Designing a minibinder against mouse ubiquitin D

The target is mouse ubiquitin D, and the starting design is a 72-residue minibinder.

Target sequence: MASVRTCVVRSDQWRLMTFETTENDKVKKINEHIRSQTKVSVQDQILLLDSKILKPHRKLSSYGIDKETTIHLTLKVVKPSDEELPLFLVESKNEGQRHLLRVRRSSSVAQVKEMIESVTSVIPKKQVVNCNGKKLEDGKIMADYNIKSGSLLFLTTHCTGG

Starting design: SLKMKREILEIVERNRMRRAARYFPDGDYTKEDFEYIQSEFLEELAKFGIFFSEKEIRQHGKNFVKKVKASQ

Predicted starting complex, target first:
Amino acid sequence: MASVRTCVVRSDQWRLMTFETTENDKVKKINEHIRSQTKVSVQDQILLLDSKILKPHRKLSSYGIDKETTIHLTLKVVKPSDEELPLFLVESKNEGQRHLLRVRRSSSVAQVKEMIESVTSVIPKKQVVNCNGKKLEDGKIMADYNIKSGSLLFLTTHCTGG
Amino acid sequence: SLKMKREILEIVERNRMRRAARYFPDGDYTKEDFEYIQSEFLEELAKFGIFFSEKEIRQHGKNFVKKVKASQ
């Protein structure tokens, strides 16, 4: 029978986070609780117990805390490398035709609209692009839209009206 | 398309190598650690419809270890 434990997570950027776990839970479950409260993806979280980096696939019990009912963890958020992510552009008018875009979280919306022009011939002025339910706005970067590997961008063109 | 799948593979592999280095900064990986990293790589590729044979999985594992160590 697994015992319930309290995880207390400290960080520089968020208030103390507290949630329950069991000794049979993997560290990844803790990472996912943190993601739900902070929106920081699991891949960008580093959890520390004392000085040990906790690995998502291992059980918390594997780190030698057999007697502890309250577990104190430190969260450090790793600034993601500016890696390219594969995103799919879906055009509304071409039966949902998809184009692969290589987009970095640091890419500006203006840069992405130029990429879209190169694959669709739609000039940025006429583009209406949505990601995660939000319209892409000039002056912002793609990190503002919480893009992930495989995220969809939906392109519609500026309507001339009826 | 075949070109699109090749591009996705390149991007996913590169990103996985960088992320693995974050979890294992001293370069010490157990067999279980590598199996976990590989399983996540294969799961991500599967979302894009890309699947490896058992032979390709074994070869990828060997190449990945070399690439991660070289990136340290």
């Amino acid at each position: 029978m697994a015992s319930v434990r309290t995880c207390v997570v400290r960080s520089d950027q968020w208030r103390l986070m507290t949630f329950e776990t069991t000794e049979n839970d993997k560290v990844k479950k803790i990472n996912e609780h943190i993601r739900s409260q902070t929106k920081v993806s699991v891949q960008d979280q580093i959890l520390l117990l004392d000085s040990k980096i906790l690995k998502p696939h291992r059980k918390l019990s594997s780190y030698g805390i057999d007697k502890e009912t309250t577990i104190h963890l430190t969260l450090k958020v790793v600034k993601p490398s500016d890696e390219e992510l594969p995103l799919f552009l879906v055009e509304s008018k071409n039966e949902g035709q998809r184009h692969l875009l290589r987009v970095r979280r640091s890419s500006s919306v203006a840069q992405v609209k130029e990429m879209i022009e190169s694959v669709t011939s739609v000039i940025p002025k006429k583009q209406v692009v949505n990601c995660n339910g939000k319209k892409l706005e000039d002056g912002k970067i793609m990190a503002d839209y919480n893009i992930k590997s495989g995220s969809l961008l939906f392109l519609t063109t500026h309507c001339t009206g009826g | 398309s075949l070109k699109m799948k090749r591009e996705i593979l390149e991007i996913v592999e590169r990103n996985r190598m960088r992320r693995a280095a974050r979890y294992f900064p001293d370069g010490d990986y157990t067999k279980e650690d590598f199996e976990y990293i590989q399983s996540e790589f294969l799961e991500e590729l599967a979302k894009f419809g890309i699947f490896f044979s058992e032979k390709e999985i074994r070869q990828h594992g060997k190449n990945f270890v070399k690439k991660v160590k070289a990136s340290q």

All structures and outcomes here are computed predictions, not laboratory measurements.

The binder meets the target with two helices and the loop between them. At one end, binder M4, I8 and I11 from the first helix and F48 from the second cover a nonpolar patch formed by target P86, F88 and L100. Farther along, binder R19 and R22 reach the polar target residues Q43, D44 and E83. At the other end, binder Y23, F24, P25, D33 and Y36 gather around the target loop running from I53 to R58. Swaps always refer to binder positions.

1. The first variant is I11F, in the first helix, where isoleucine rests against target P86 and R102. The swap is expected to hurt badly. The binder can no longer be placed with confidence, perhaps because the larger ring does not fit in this arrangement.

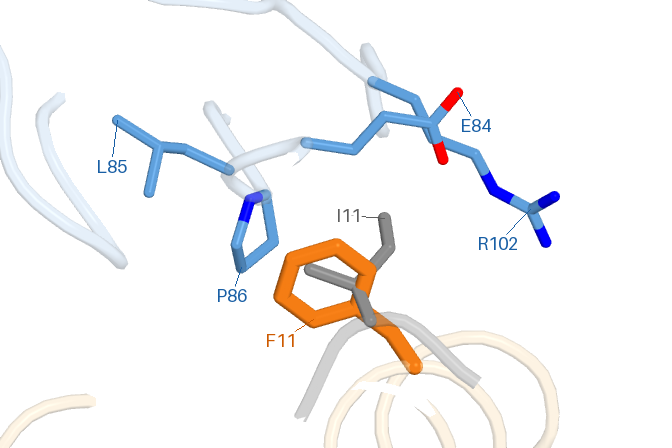
I11F beside target E84, L85, P86 and R102, with the old side chain gray, the new one orange and target residues blue. In every panel, a dashed line is a polar contact in that particular model; the text goes by what most predictions agree on, which may be fewer bonds.

2. R19Y replaces a first-helix arginine that lies against target Q43, hydrogen-bonds to it and forms a salt bridge with target E83. This is expected to help, and it becomes the best design so far. Tyrosine keeps only the packing on Q43, while binder Y23 gains a hydrogen bond to the backbone of target Q45. A stiffer side chain may seat the helix well enough to outweigh the lost polar bonds.

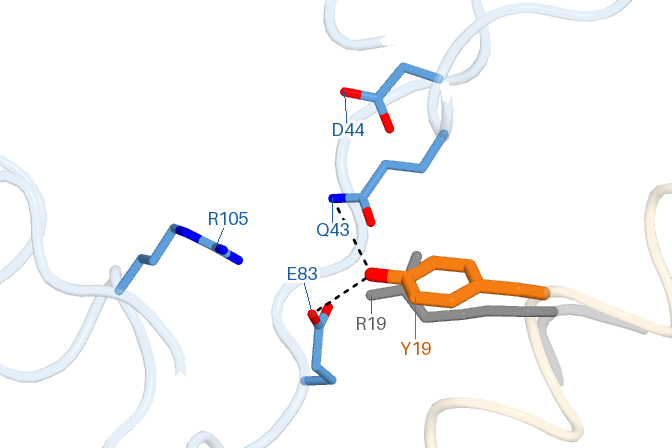
R19Y with target Q43, D44, E83 and R105.

3. F24Q changes the end of the first helix, where phenylalanine leans on target K55. The swap is expected to hurt greatly, and no reliable pose emerges. The ring probably covers the nonpolar stem of the lysine in a way that glutamine cannot.

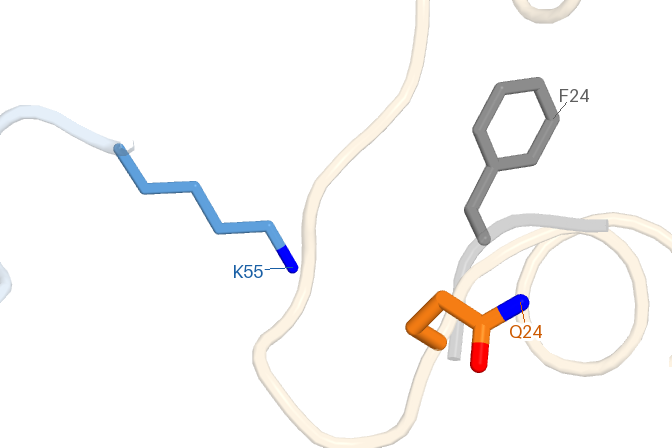
F24Q and target K55, with the old binder laid onto the new pose.

4. R14K alters a first-helix arginine that now pairs with target E84 but also lies near the positive target R102. Little change is expected, and the swap is not kept. Lysine makes no lasting target contact, and other contacts are traded: binder E40 gains a salt bridge to target K28, while binder R22 loses one to target D44. Giving up both attraction and repulsion may roughly balance out.

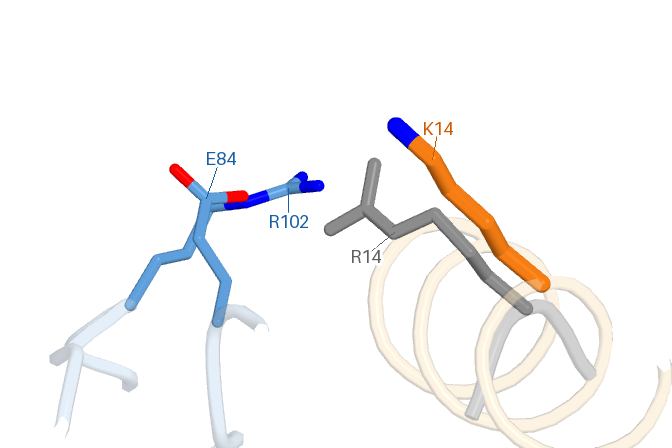
R14K with target E84 and R102.

5. I11F is next made with Y19 in place, again replacing the isoleucine that touches target P86 and R102. It is expected to hurt severely. The binder's position becomes uncertain, suggesting that Y19 alone does not make room for the ring.

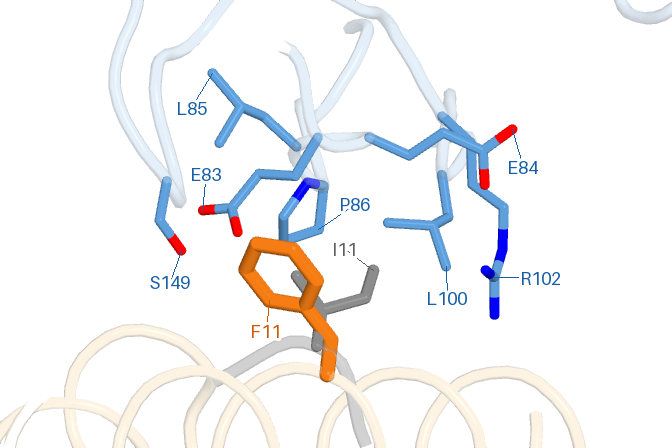
I11F amid target L85, P86, L100, R102 and S149.

6. Y19L puts leucine where tyrosine lies against target Q43. This is expected to do considerable harm, and the binder finds no dependable placement. Leucine is shorter than either tyrosine or arginine and has no polar tip, so reach or polarity may matter here.

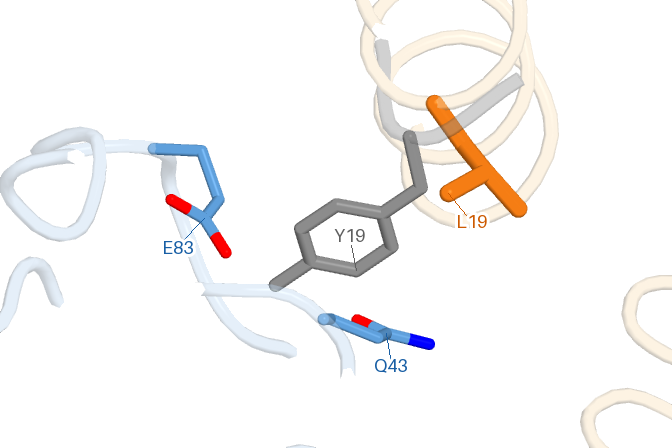
Y19L with target Q43 and E83.

7. I11F+R14K changes neighbors on the first helix: the isoleucine on target P86 and R102, and the arginine paired with target E84. The pair is expected to hurt, and its pose is unresolved. The setback is smaller than for I11F alone, hinting that lysine makes the ring somewhat easier to accommodate.

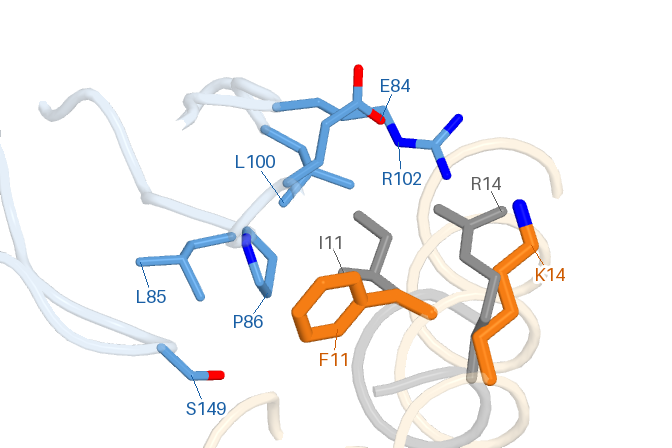
I11F+R14K near target E84, L85, P86 and R102.

8. Y19F removes just the hydroxyl from the ring that touches target Q43. The swap is expected to hurt sharply, leaving no trustworthy pose. Together with the leucine result, this points to a need for a polar tip. The contacts do not show why, since Y19 has no modelled hydrogen bond to the target at this stage.

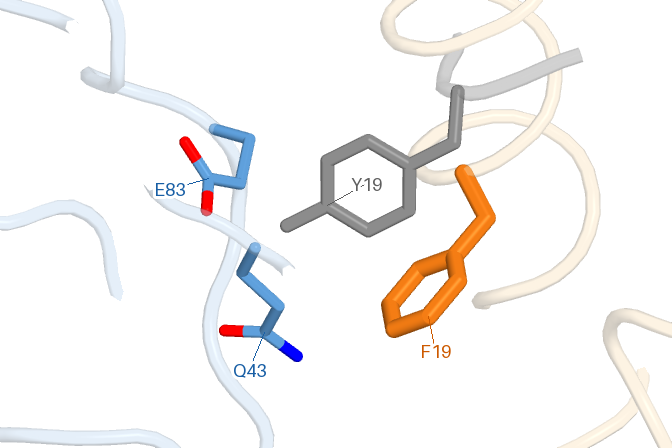
Y19F with target Q43 and E83.

9. Y36N replaces a second-helix tyrosine that rests on target H57. It is expected to hurt a great deal, and the binder cannot be positioned reliably. Asparagine probably offers the histidine too little surface compared with an aromatic ring.

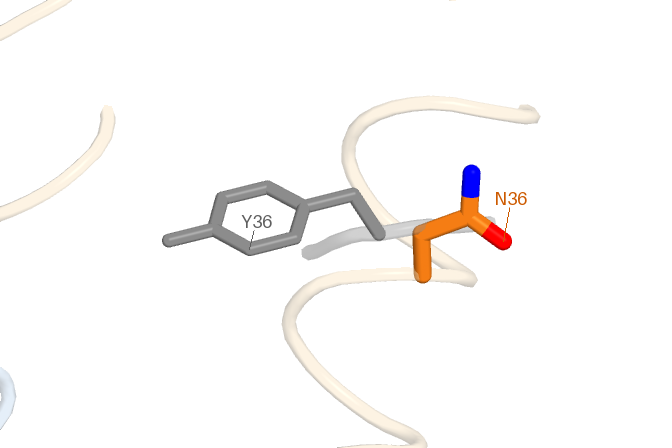
Y36N, with the old binder laid onto the new pose and no target residue close enough to draw.

10. N15E+R18E+E35K+E40M spans both helices. Binder N15 touches target E83 and hydrogen-bonds to the backbone of target E84. Binder R18 grazes target S81 and E83, binder E40 grazes target K28, and binder E35 has no stable partner. The set is expected to hurt heavily, and no clear pose results. Two new glutamates near an acidic stretch of target could be repelled, though no single swap can be blamed.

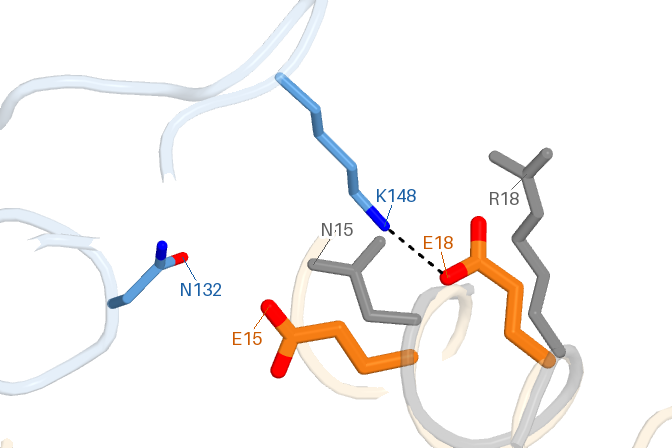
N15E and R18E with target N132 and K148, the old binder laid onto the new pose.

11. I11F+R16Q changes the isoleucine against target P86 and R102, along with a first-helix arginine that has no regular target contact. This variant is expected to hurt markedly. Its placement is uncertain, so glutamine apparently does not offset the cost of the ring.

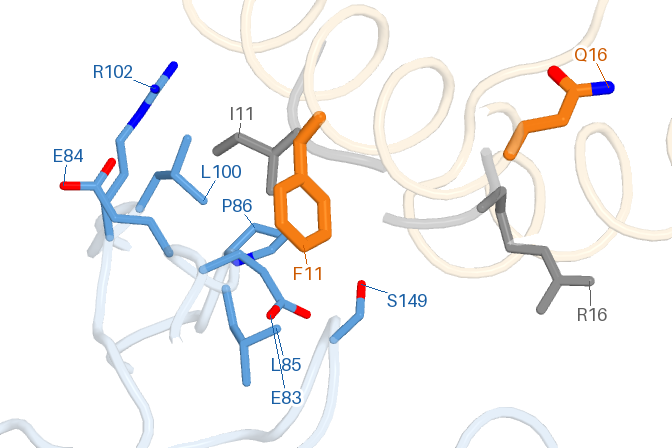
I11F+R16Q with target E83, L85, P86 and R102.

12. M4L+R14K+Y19Q+T30N alters the first helix and the loop. The methionine lies on target F88, H99 and L100, the arginine pairs with target E84, the tyrosine touches target Q43, and the threonine brushes target R58. Together the swaps are expected to hurt. Binder N30 gains a hydrogen bond to target R58, but leucine loses target H99, lysine has no steady partner, and glutamine hardly reaches target Q43. Thinner packing is a plausible cause, although the effects cannot be separated.

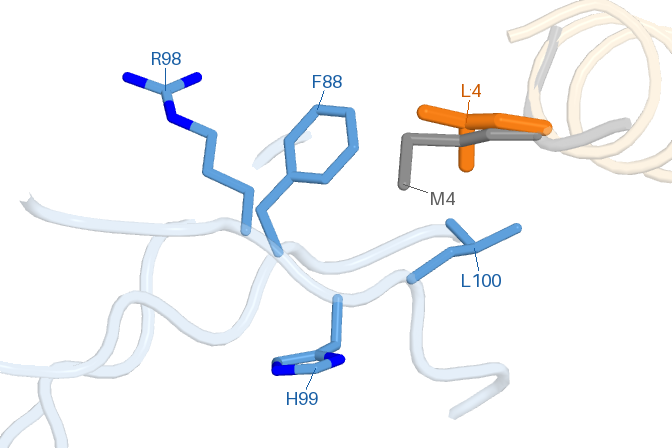
M4L with target F88, R98, H99 and L100.

13. M4R+P25M replaces the methionine on target F88, H99 and L100 and the loop proline on target I53. The pair is expected to make little difference and is set aside. Arginine still touches target L100 and hydrogen-bonds to the backbone of target R98, while binder M25 stays on target I53. The new bond may compensate for lost packing.

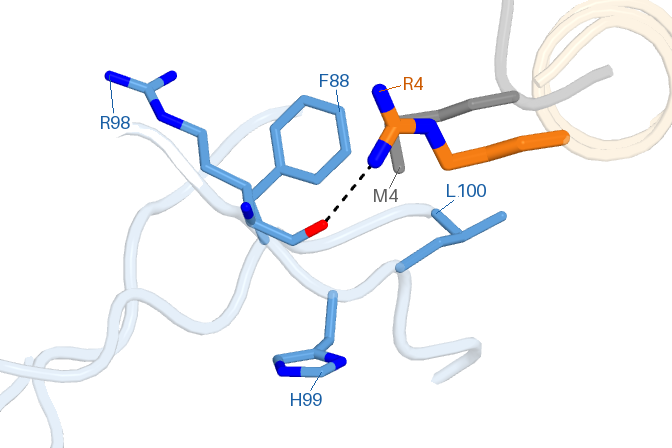
M4R with target F88, R98, H99 and L100.

14. I11F+K47R changes the isoleucine on target P86 and R102, plus a second-helix lysine with no persistent target contact. It is expected to hurt substantially. No convincing pose appears, which suggests that R47 is not enough to accommodate the ring.

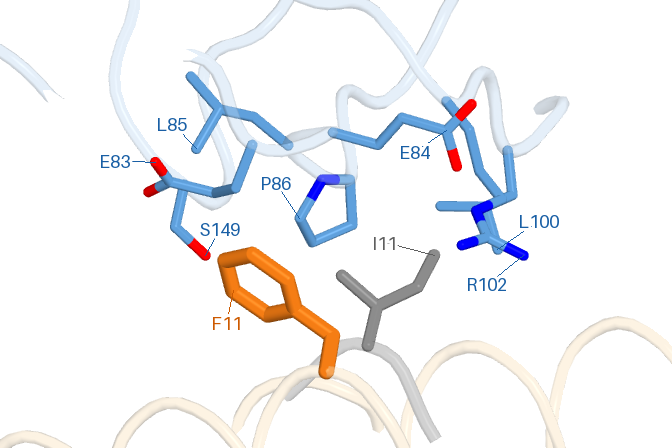
I11F near target L85, P86, R102 and S149.

15. I11F+R14K+P25A+K47R replaces the isoleucine on target P86 and R102, the arginine paired with target E84, the proline on target I53 and the unengaged lysine. The combination is expected to help, and all four swaps join R19Y in the best design so far. The binder shifts, setting its F11 against target L85, P86 and S149. Binder Y19 leaves target Q43 to hydrogen-bond with target H57, binder A25 only skims target I53, and binder K14 and R47 make no firm contacts. Removing proline may free the loop and allow a pose that fits the ring, but P25A is never isolated, so the credit belongs to the set.

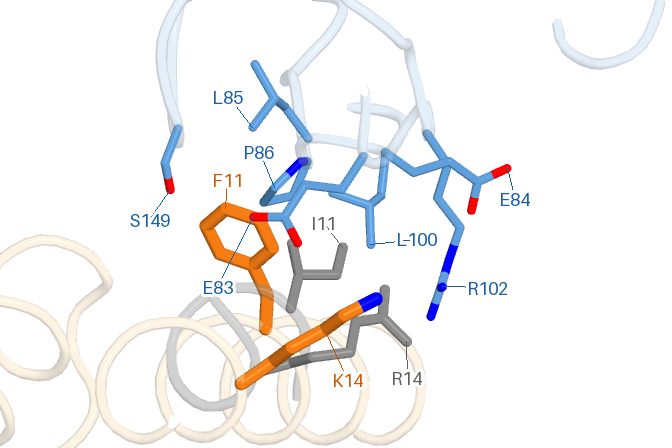
I11F and R14K with target E84, L85, P86, R102 and S149.

16. Y36S substitutes serine for the second-helix tyrosine against target H57. This is expected to hurt strongly. Serine still touches the histidine, but binder Y19 loses its hold there, and binder D26 loses a hydrogen bond to the backbone of target I53. Despite new contacts along the first helix, the grip on the target loop seems to need the large ring, as Y36N also suggests.

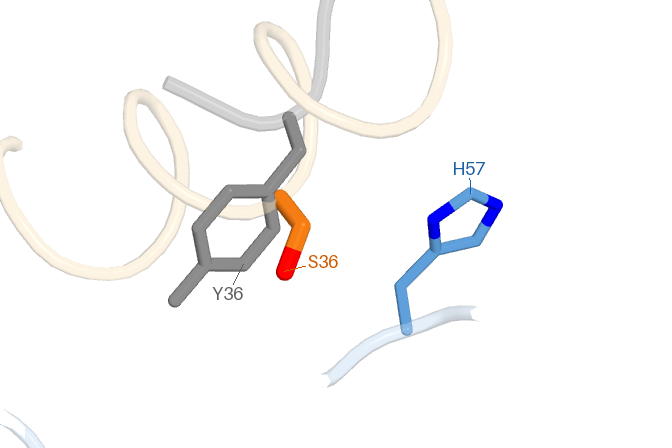
Y36S with target H57.

17. R16Q+L42E changes one residue in each helix, neither in steady contact with the target. The pair is expected to help and is kept. Binder Q16 hydrogen-bonds to target Q43, binder Y19 moves from target H57 back to Q43, and binder R22 forms a salt bridge with target D44. Binder E42 stays off the interface. The new glutamine bond is a plausible reason, but an indirect effect of L42E cannot be excluded.

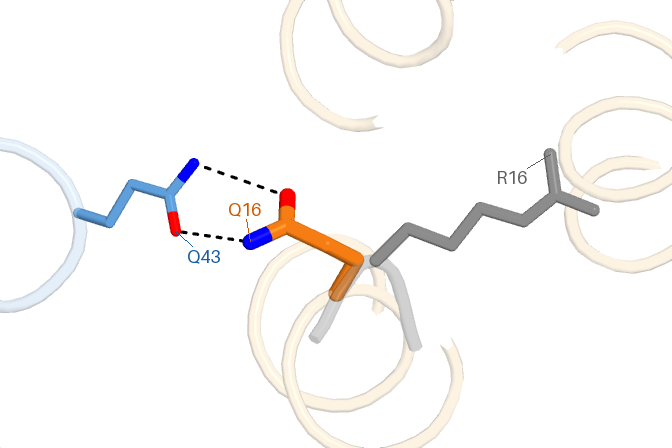
R16Q with target Q43.

The last variant is the best overall. It carries I11F+R14K+R16Q+R19Y+P25A+L42E+K47R and is predicted to be far better than the start, with moderate confidence in its modelled interface.

Final design: SLKMKREILEFVEKNQMRYAARYFADGDYTKEDFEYIQSEFEEELARFGIFFSEKEIRQHGKNFVKKVKASQ

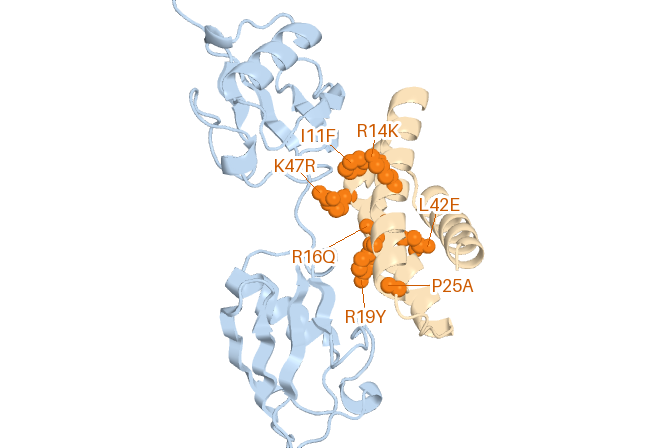
The final complex, with the target pale blue, the binder pale orange and side chains that differ from the start as orange spheres.

The predictions favor a binder that holds three parts of this target. The patch around target L85, P86, F88 and L100 takes nonpolar side chains from binder positions 4, 8, 11, 48 and 51, although position 4 tolerates arginine alongside P25M. Phenylalanine at 11 is favored only in the shifted pose reached with R14K+P25A+K47R; otherwise isoleucine is preferred.

The polar region around target Q43, D44 and E83 suits binder Q16, Y19 and the arginines at 18 and 22. Position 19 does best with a ring bearing a polar tip. The target loop from I53 to R58 is held by the aromatic binder residues Y23 and Y36, while binder aspartates at 26, 28 and 33 complement target K55 and R58.

The predictions argue against leucine or phenylalanine at binder position 19, small polar residues at 36, and glutamine at 24, at least in the earlier pose. Less certainly, they also disfavor acidic side chains facing target E83 and E84.